The surface covered by this binder lies on a response regulator transcription factor from the Terrabacteria group. It is formed by helices and their neighbouring loops, and it mixes nonpolar side chains with histidines and charged groups. The binder is a 63-residue miniprotein that lays two helices across it.

Target sequence: MRGEGKITVLVTDDHAMFAQGVVRSLQEEDDIVVVGTAGSVEESVAAARMHAPDVVLMDYELPDGTGVDAAERIKAELPETKVVMVTSYTDEGVLVRAIEAGCSGYVTKHKVIEEVVSAVRAAAAGEALISPAMLARLLPKLRPTKRGVGADLTSREIEVLSLLAEGLANQAIADKLVISVHTVRHHVQNIITKLQAHSKLEAVATAAREGIIRYP

Starting binder sequence: SEREKAIKYLERSKRFYSEIIPYLEKRIKEVSSEKKRKLLILFLEDMKEGYKETKEALKRILQ

Predicted complex (target, then binder):
């Protein structure tokens, strides 16, 4: 389902009427296809396995567990699938667990109908959906990283990391470094791999904590 | 128990609907885009229906 020009989305929420409203908003867009809905952790994992969506919009509270549990399982099997938490809470513990599960970030549930289209597009493009200020607040709470991680980063990769930490999107980095956005994406993927991270967001957090970059 | 879990779930849902409905009512008045307003109105009606269903389910399970 990863076709040119179409972003595939799975919506996971146990409130059918809420999910219906989100689907309706997404269906107004020509570049987005909703491939299914799920109402539980188990349904979400099964649907993700079946459809391999580009983006999963994942509610935190589900009848059989949490959306973070589902995200961990999805990311383990489908590393290219982006998970965006849709949460009623800005509880820092939930956000820490989401980062550690490899989620791209979050959208608050009451703002979702207005923000979901841009969130889906940004997540599909590999962008982080958490502000630099919020990430800074969460950094002390993240689990420790392995000693020596990131020693193999090149000078160029460190330069890209520093711009990521400033909050620049991939296209803005490409413009600033006078390279293609394709090249920036390759650098970001290499950085993620070398830092043993599961998302751009986690990679930036790791780099900041290890002192590889200065974080605002 | 399964009954206690269901009650807790319905009470959380009721609280969610009670919070999002007034938020949406305010946003509908604030937005300038007619397209965006129409989407918000449809979403509000879905939330009101969900709220009604949740309250009815709570009434039945608590009898």

The binder's first helix passes target residues D14, H15, E61, K109 and H110, while its second runs along M17, G21, R24, E28 and I113. Both reach F18 and E114. Nothing here has been tested at the bench, and all structures and changes in affinity are computed. Each round mutates the template, meaning the best design so far, and is judged against it.

The first round is D46->F. The binder's aspartate, on the second helix, rests against target M17 and forms a salt bridge with R24. Predicted affinity is essentially unchanged, and the template stays. The phenylalanine gives up the salt bridge and lies over M17, Q20 and G21, so added packing may roughly repay the lost charge pair.

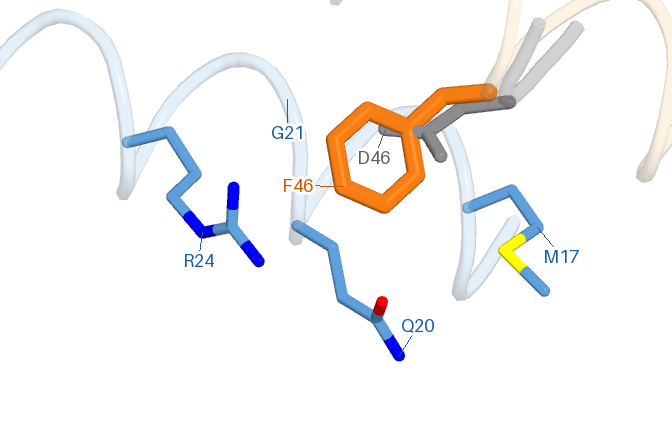
D46->F beside target M17, Q20, G21 and R24, with the old side chain in gray, the new one in orange and target residues in blue. These views use one predicted model apiece and draw its polar contacts as dashes; only those that persist from model to model count as bonds in the text.

Round two makes R27->Y on the first helix, where the arginine pairs with target E114. Predicted affinity decreases sharply, and the variant has no reliable placement on the target. Tyrosine can donate a hydrogen bond but carries no positive charge, which is probably what the glutamate requires.

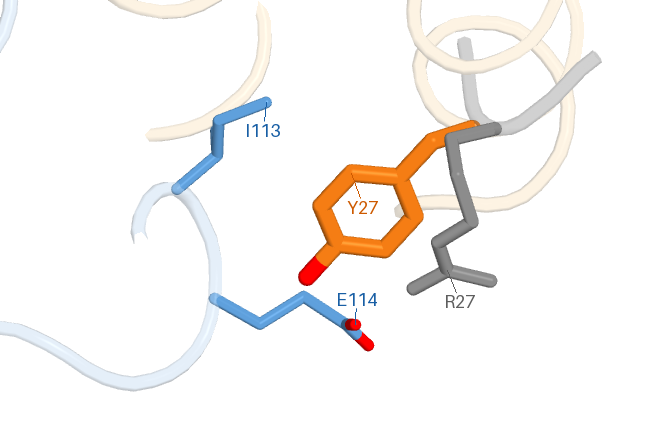
R27->Y with target I113 and E114.

Round three combines K36->R and L42->M on the second helix. The lysine only grazes target E114, and the leucine lies against R24. The pair makes little difference to predicted affinity and is not kept. Both new residues repeat the old contacts, as might be expected when one base replaces another and one nonpolar chain replaces another.

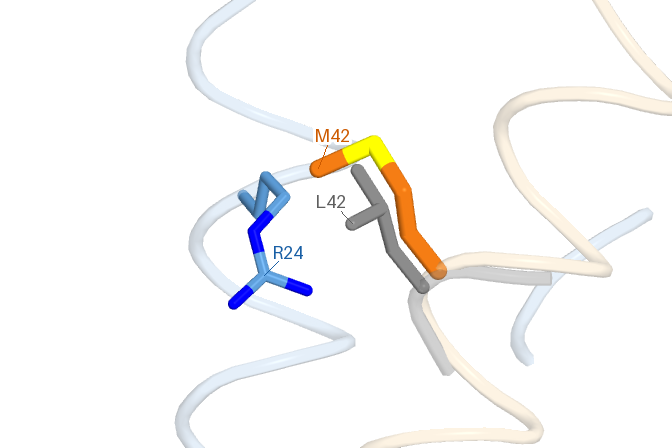
L42->M next to target R24.

In round four, R27->N, L40->Y and G50->V arrive together. R27 holds the salt bridge to target E114, L40 leans on that same glutamate, and G50 is just within reach of M17. A large decrease in predicted affinity follows, with no dependable model of the complex. Losing the charge at position 27 could suffice, but the extra bulk at 40 and 50 may also contribute.

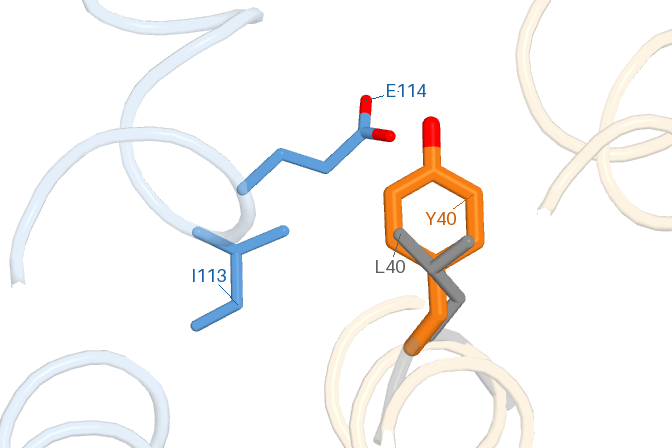
L40->Y overlaid on the template's pose, with target I113 and E114.

Round five applies R27->L alone, again replacing the partner of target E114. Predicted affinity decreases steeply, and the binding mode becomes uncertain. Leucine offers a carboxylate neither charge nor hydrogen bonds. Since aromatic and aliphatic replacements both fare badly in isolation, the salt bridge itself appears to matter.

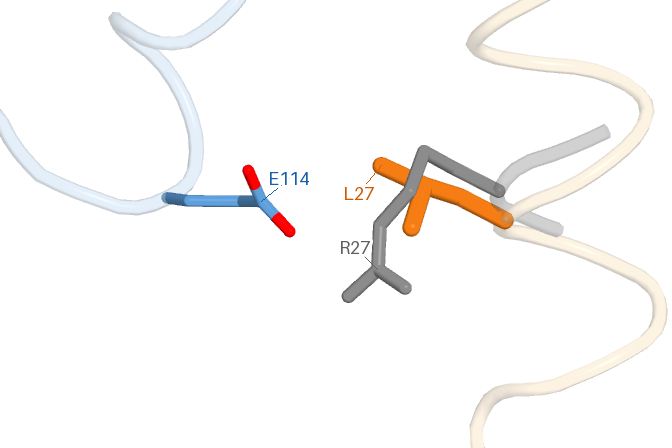
R27->L facing target E114.

Round six changes two tyrosines on the first helix, Y9->H and Y23->F. Y9 rests on target D14 and hydrogen bonds to its side chain and backbone, while Y23 lies against H110. Predicted affinity increases, and this variant becomes the template. H9 retains a hydrogen bond to D14, and F23 still covers H110. The contacts offer no clear reason for the gain, and it cannot be assigned to either mutation.

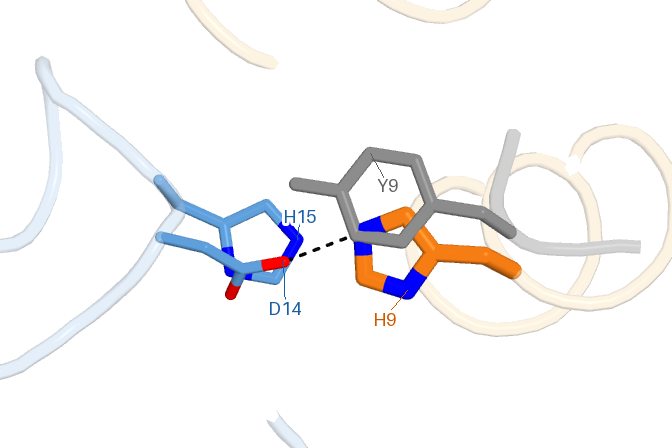
Y9->H near target D14 and H15.

Round seven introduces L42->E, where the leucine sits against target R24. Predicted affinity decreases, so the leucine remains. The glutamate still touches R24 but forms no salt bridge with it. Together with the tolerance of methionine, this suggests that position 42 serves as a nonpolar rest for the arginine. Opposite charges need not pair simply because they are neighbours.

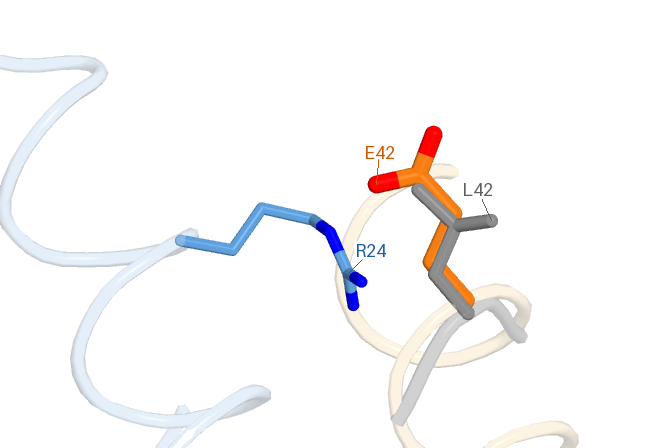
L42->E alongside target R24.

Round eight is F43->Y, in the middle of the interface, where the phenylalanine is surrounded by target F18, G21, V112 and I113. The model predicts a severe decrease in affinity and cannot settle on a bound arrangement. Only a hydroxyl has been added, but in this nonpolar hollow it would probably be crowded and shed its water without finding a partner.

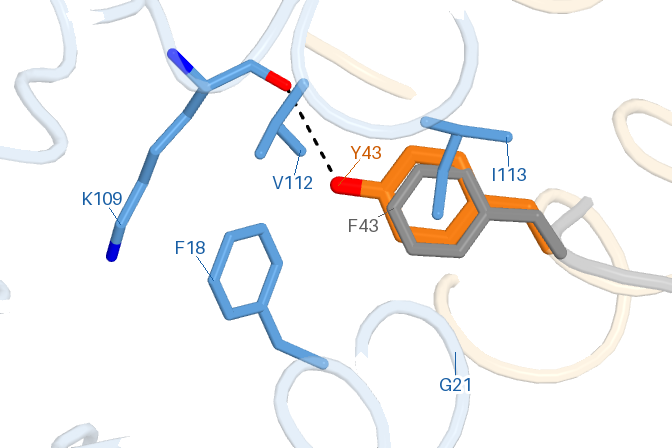
F43->Y among target F18, G21, K109, V112 and I113.

Round nine brings E19->Y, F23->L and M47->R. In the template, E19 brushes target H110, F23 lies against it, and M47 contacts F18. Predicted affinity decreases heavily, and no credible pose emerges. Placing a charge against F18 is a plausible cause, although the loss of the ring at 23 and the change at 19 cannot be separated from it.

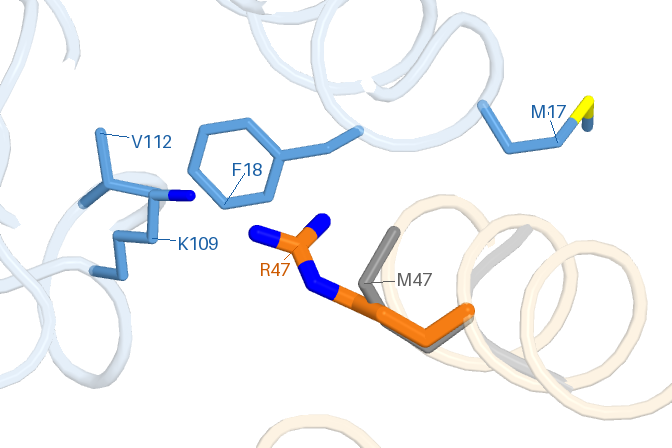
M47->R superimposed on the template's pose, with target M17, F18, K109 and V112.

Round ten groups F23->M, L42->G and M47->R, whose original side chains meet target H110, R24 and F18, respectively. Here too the decrease in predicted affinity is large and the complex poorly defined. This round shares the arginine at 47 with the previous one, but both also remove the ring at 23. Glycine adds a further liability, since it strips away packing and tends to destabilize helices.

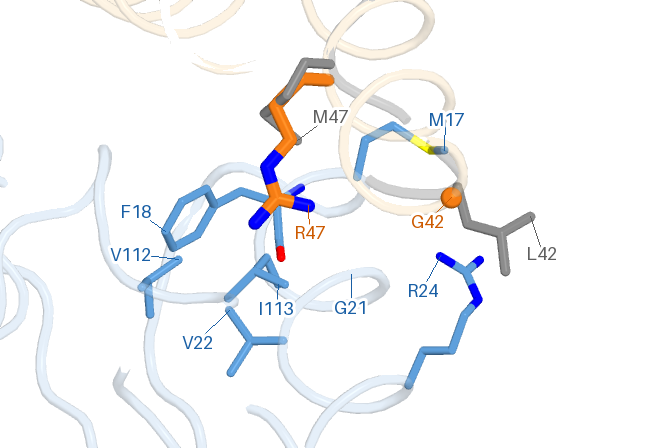
M47->R and L42->G set on the template's pose, with target M17, F18, G21, V22, R24, V112 and I113.

Round eleven makes I20->Q, replacing a first-helix isoleucine that touches target H110. Predicted affinity increases, and the glutamine is carried forward. It makes only glancing contact with K109 and H110, but the interface shifts around it. Binder F16 now reaches H15, and Y17 settles against M17 and hydrogen bonds to its backbone. Meanwhile H9 loses its hydrogen bond to D14, and R12 no longer packs against E61. The benefit may come from this reseating of the helix, or from a polar chain better suiting the nearby lysine and histidine.

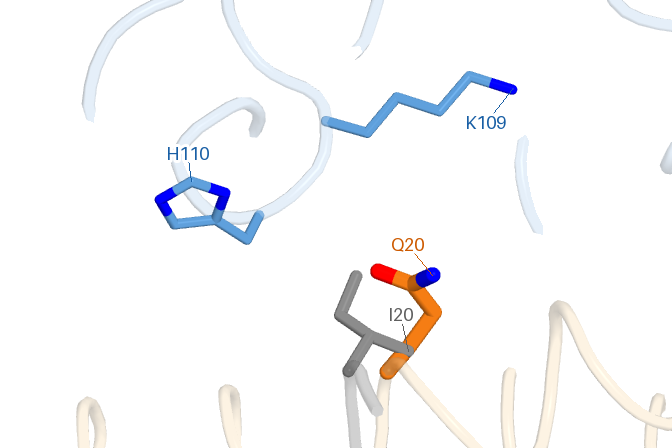
I20->Q near target K109 and H110.

Round twelve alters the second helix with F43->M, D46->N and E53->Q. F43 fills the hollow lined by target F18, G21, V112 and I113. D46 touches M17, hydrogen bonds to Q20 and pairs with R24, while E53 skims M17. With all three in place predicted affinity increases, giving a new template.

M43 keeps the contacts with F18, G21 and I113, and Q53 remains peripheral. N46 gives up the salt bridge, retains the contacts with M17 and Q20, and adds a hydrogen bond to the M17 backbone. A flexible nonpolar chain and an amide that can donate to a backbone carbonyl may fit more closely, but no single mutation can be credited.

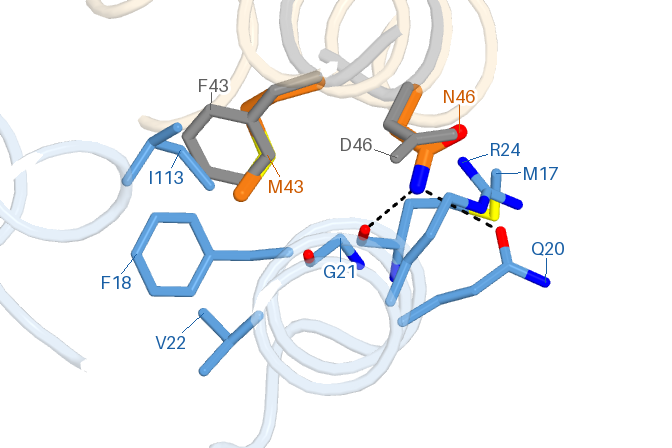
F43->M and D46->N with target M17, F18, Q20, G21, V22, R24 and I113.

Round thirteen pairs L42->D with N46->E. The leucine adjoins target R24, and the asparagine hydrogen bonds to Q20 and the backbone of M17. Predicted affinity decreases greatly. E46 restores a salt bridge to R24 but loses the asparagine's hydrogen bonds, D42 touches R24 without pairing, and binder S13 loses its hydrogen bond to H15. The regained bridge seems a poor trade for these losses, and two acids a helical turn apart may also repel each other.

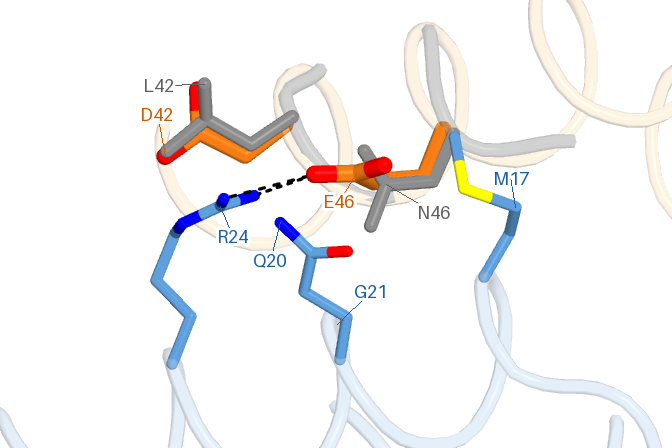
N46->E and L42->D beside target M17, Q20, G21 and R24.

Round fourteen, F23->Y, returns the original residue to the spot where phenylalanine covers target H110. Predicted affinity holds about level, and F23 is retained. Tyrosine makes the same contact, so the ring appears to do the work. A hydroxyl seems harmless here, in contrast to position 43.

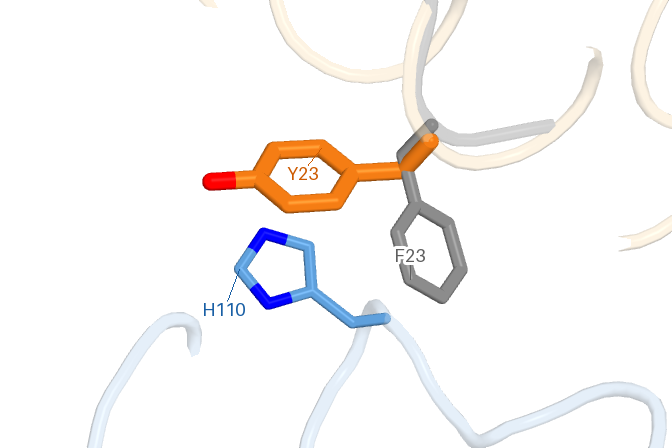
F23->Y against target H110.

Round fifteen combines F16->L and L39->T. The phenylalanine, on the first helix, nestles among target H15, F18 and K109, and the leucine, on the second, lies over S25 and E28. The result is a deep decrease in predicted affinity and an unresolved binding mode. Both replacements are smaller and could weaken packing, so either or both may be responsible.

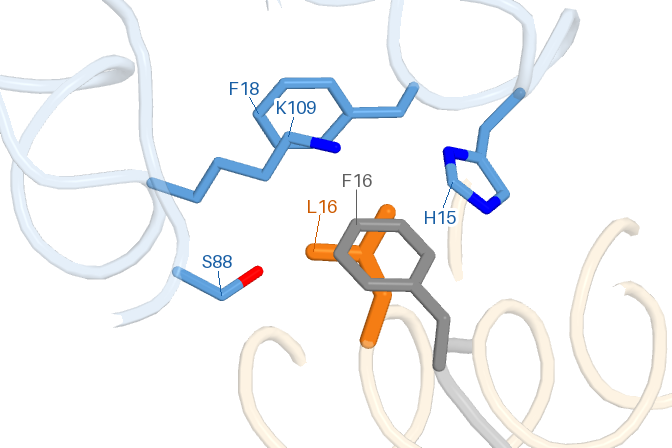
F16->L with target H15, F18, S88 and K109.

Round sixteen is G50->I, at a glycine that makes only faint contact with target M17. Predicted affinity decreases drastically, leaving no trustworthy pose. A branched side chain probably has no room where the helix passes M17, which would also fit the variant carrying valine in round four. A residue with little contact can still matter for the space it leaves.

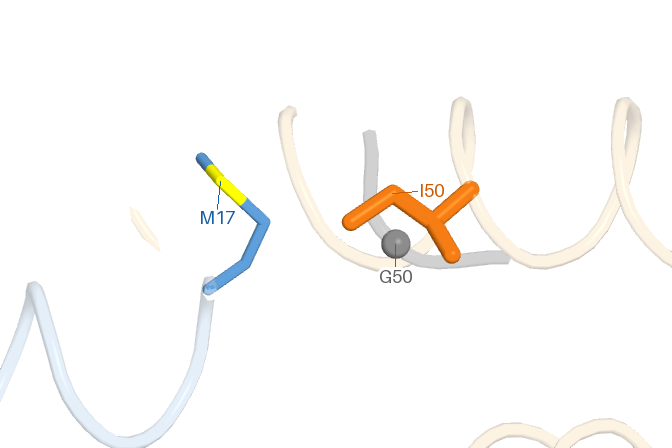
G50->I next to target M17.

Round seventeen makes F16->I on its own, removing the ring that meets target H15, F18 and K109. Again predicted affinity decreases by a wide margin, and the binder cannot be placed with confidence. Isoleucine is hydrophobic too, so the site likely needs the reach and flat face of the aromatic ring.

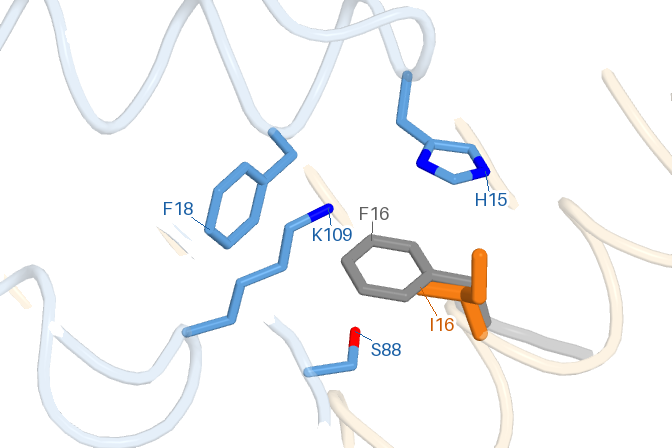
F16->I overlaid on the template's pose, with target H15, F18, S88 and K109.

Round eighteen joins R12->T, F16->V and Q53->R. R12 forms salt bridges with target D14 and E61, F16 occupies its site by H15, F18 and K109, and Q53 lightly touches M17. Predicted affinity decreases strongly, with no convincing complex. Valine continues the pattern of poor aliphatic substitutes at 16, and threonine cannot maintain the arginine's charge pairs, though their separate costs are unknown.

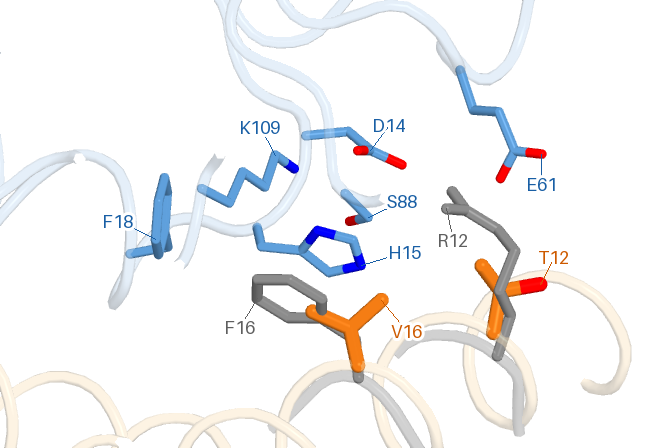
F16->V and R12->T placed on the template's pose, with target D14, H15, F18, E61, S88 and K109.

The best design is therefore the template from round twelve, carrying Y9->H, I20->Q, Y23->F, F43->M, D46->N and E53->Q. Its predicted affinity is far higher than that of the starting binder, and its interface is modelled with confidence.

Final binder sequence: SEREKAIKHLERSKRFYSEQIPFLEKRIKEVSSEKKRKLLILMLENMKEGYKQTKEALKRILQ

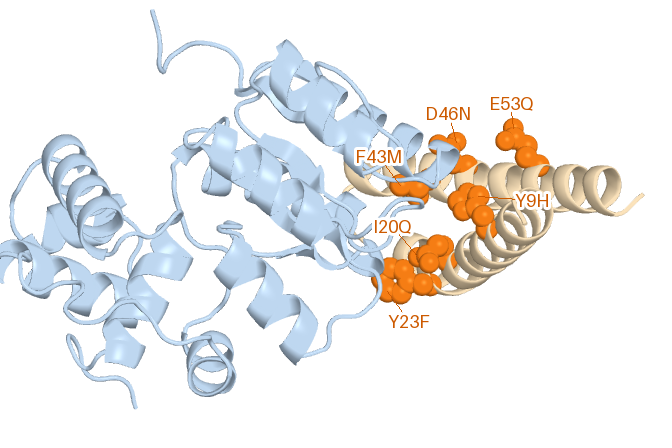
The final complex, with the target in pale blue, the binder in pale orange and side chains that differ from the start as orange spheres.

For this target, the predictions favor a nonpolar centre built around its F18. The binder needs an aromatic ring at 16 and a hydroxyl-free nonpolar chain, methionine or phenylalanine, at 43. Methionine at 47 completes this centre, although it is never varied alone. Position 50 is best left as glycine beside target M17, position 42 as leucine or methionine against R24, and position 23 as either phenylalanine or tyrosine over H110.

Around that centre, the predictions favor arginine at 27 for target E114 and glutamine over isoleucine at 20. The best design also uses R12 to pair with D14 and E61, S13 to hydrogen bond with H15, and Y17 and N46 to engage the M17 backbone. A salt bridge to R24 appears dispensable. The changes to avoid are an uncharged residue at 27, a smaller aliphatic chain at 16, tyrosine at 43, an acid at 42, bulk at 50 and, less certainly, arginine at 47.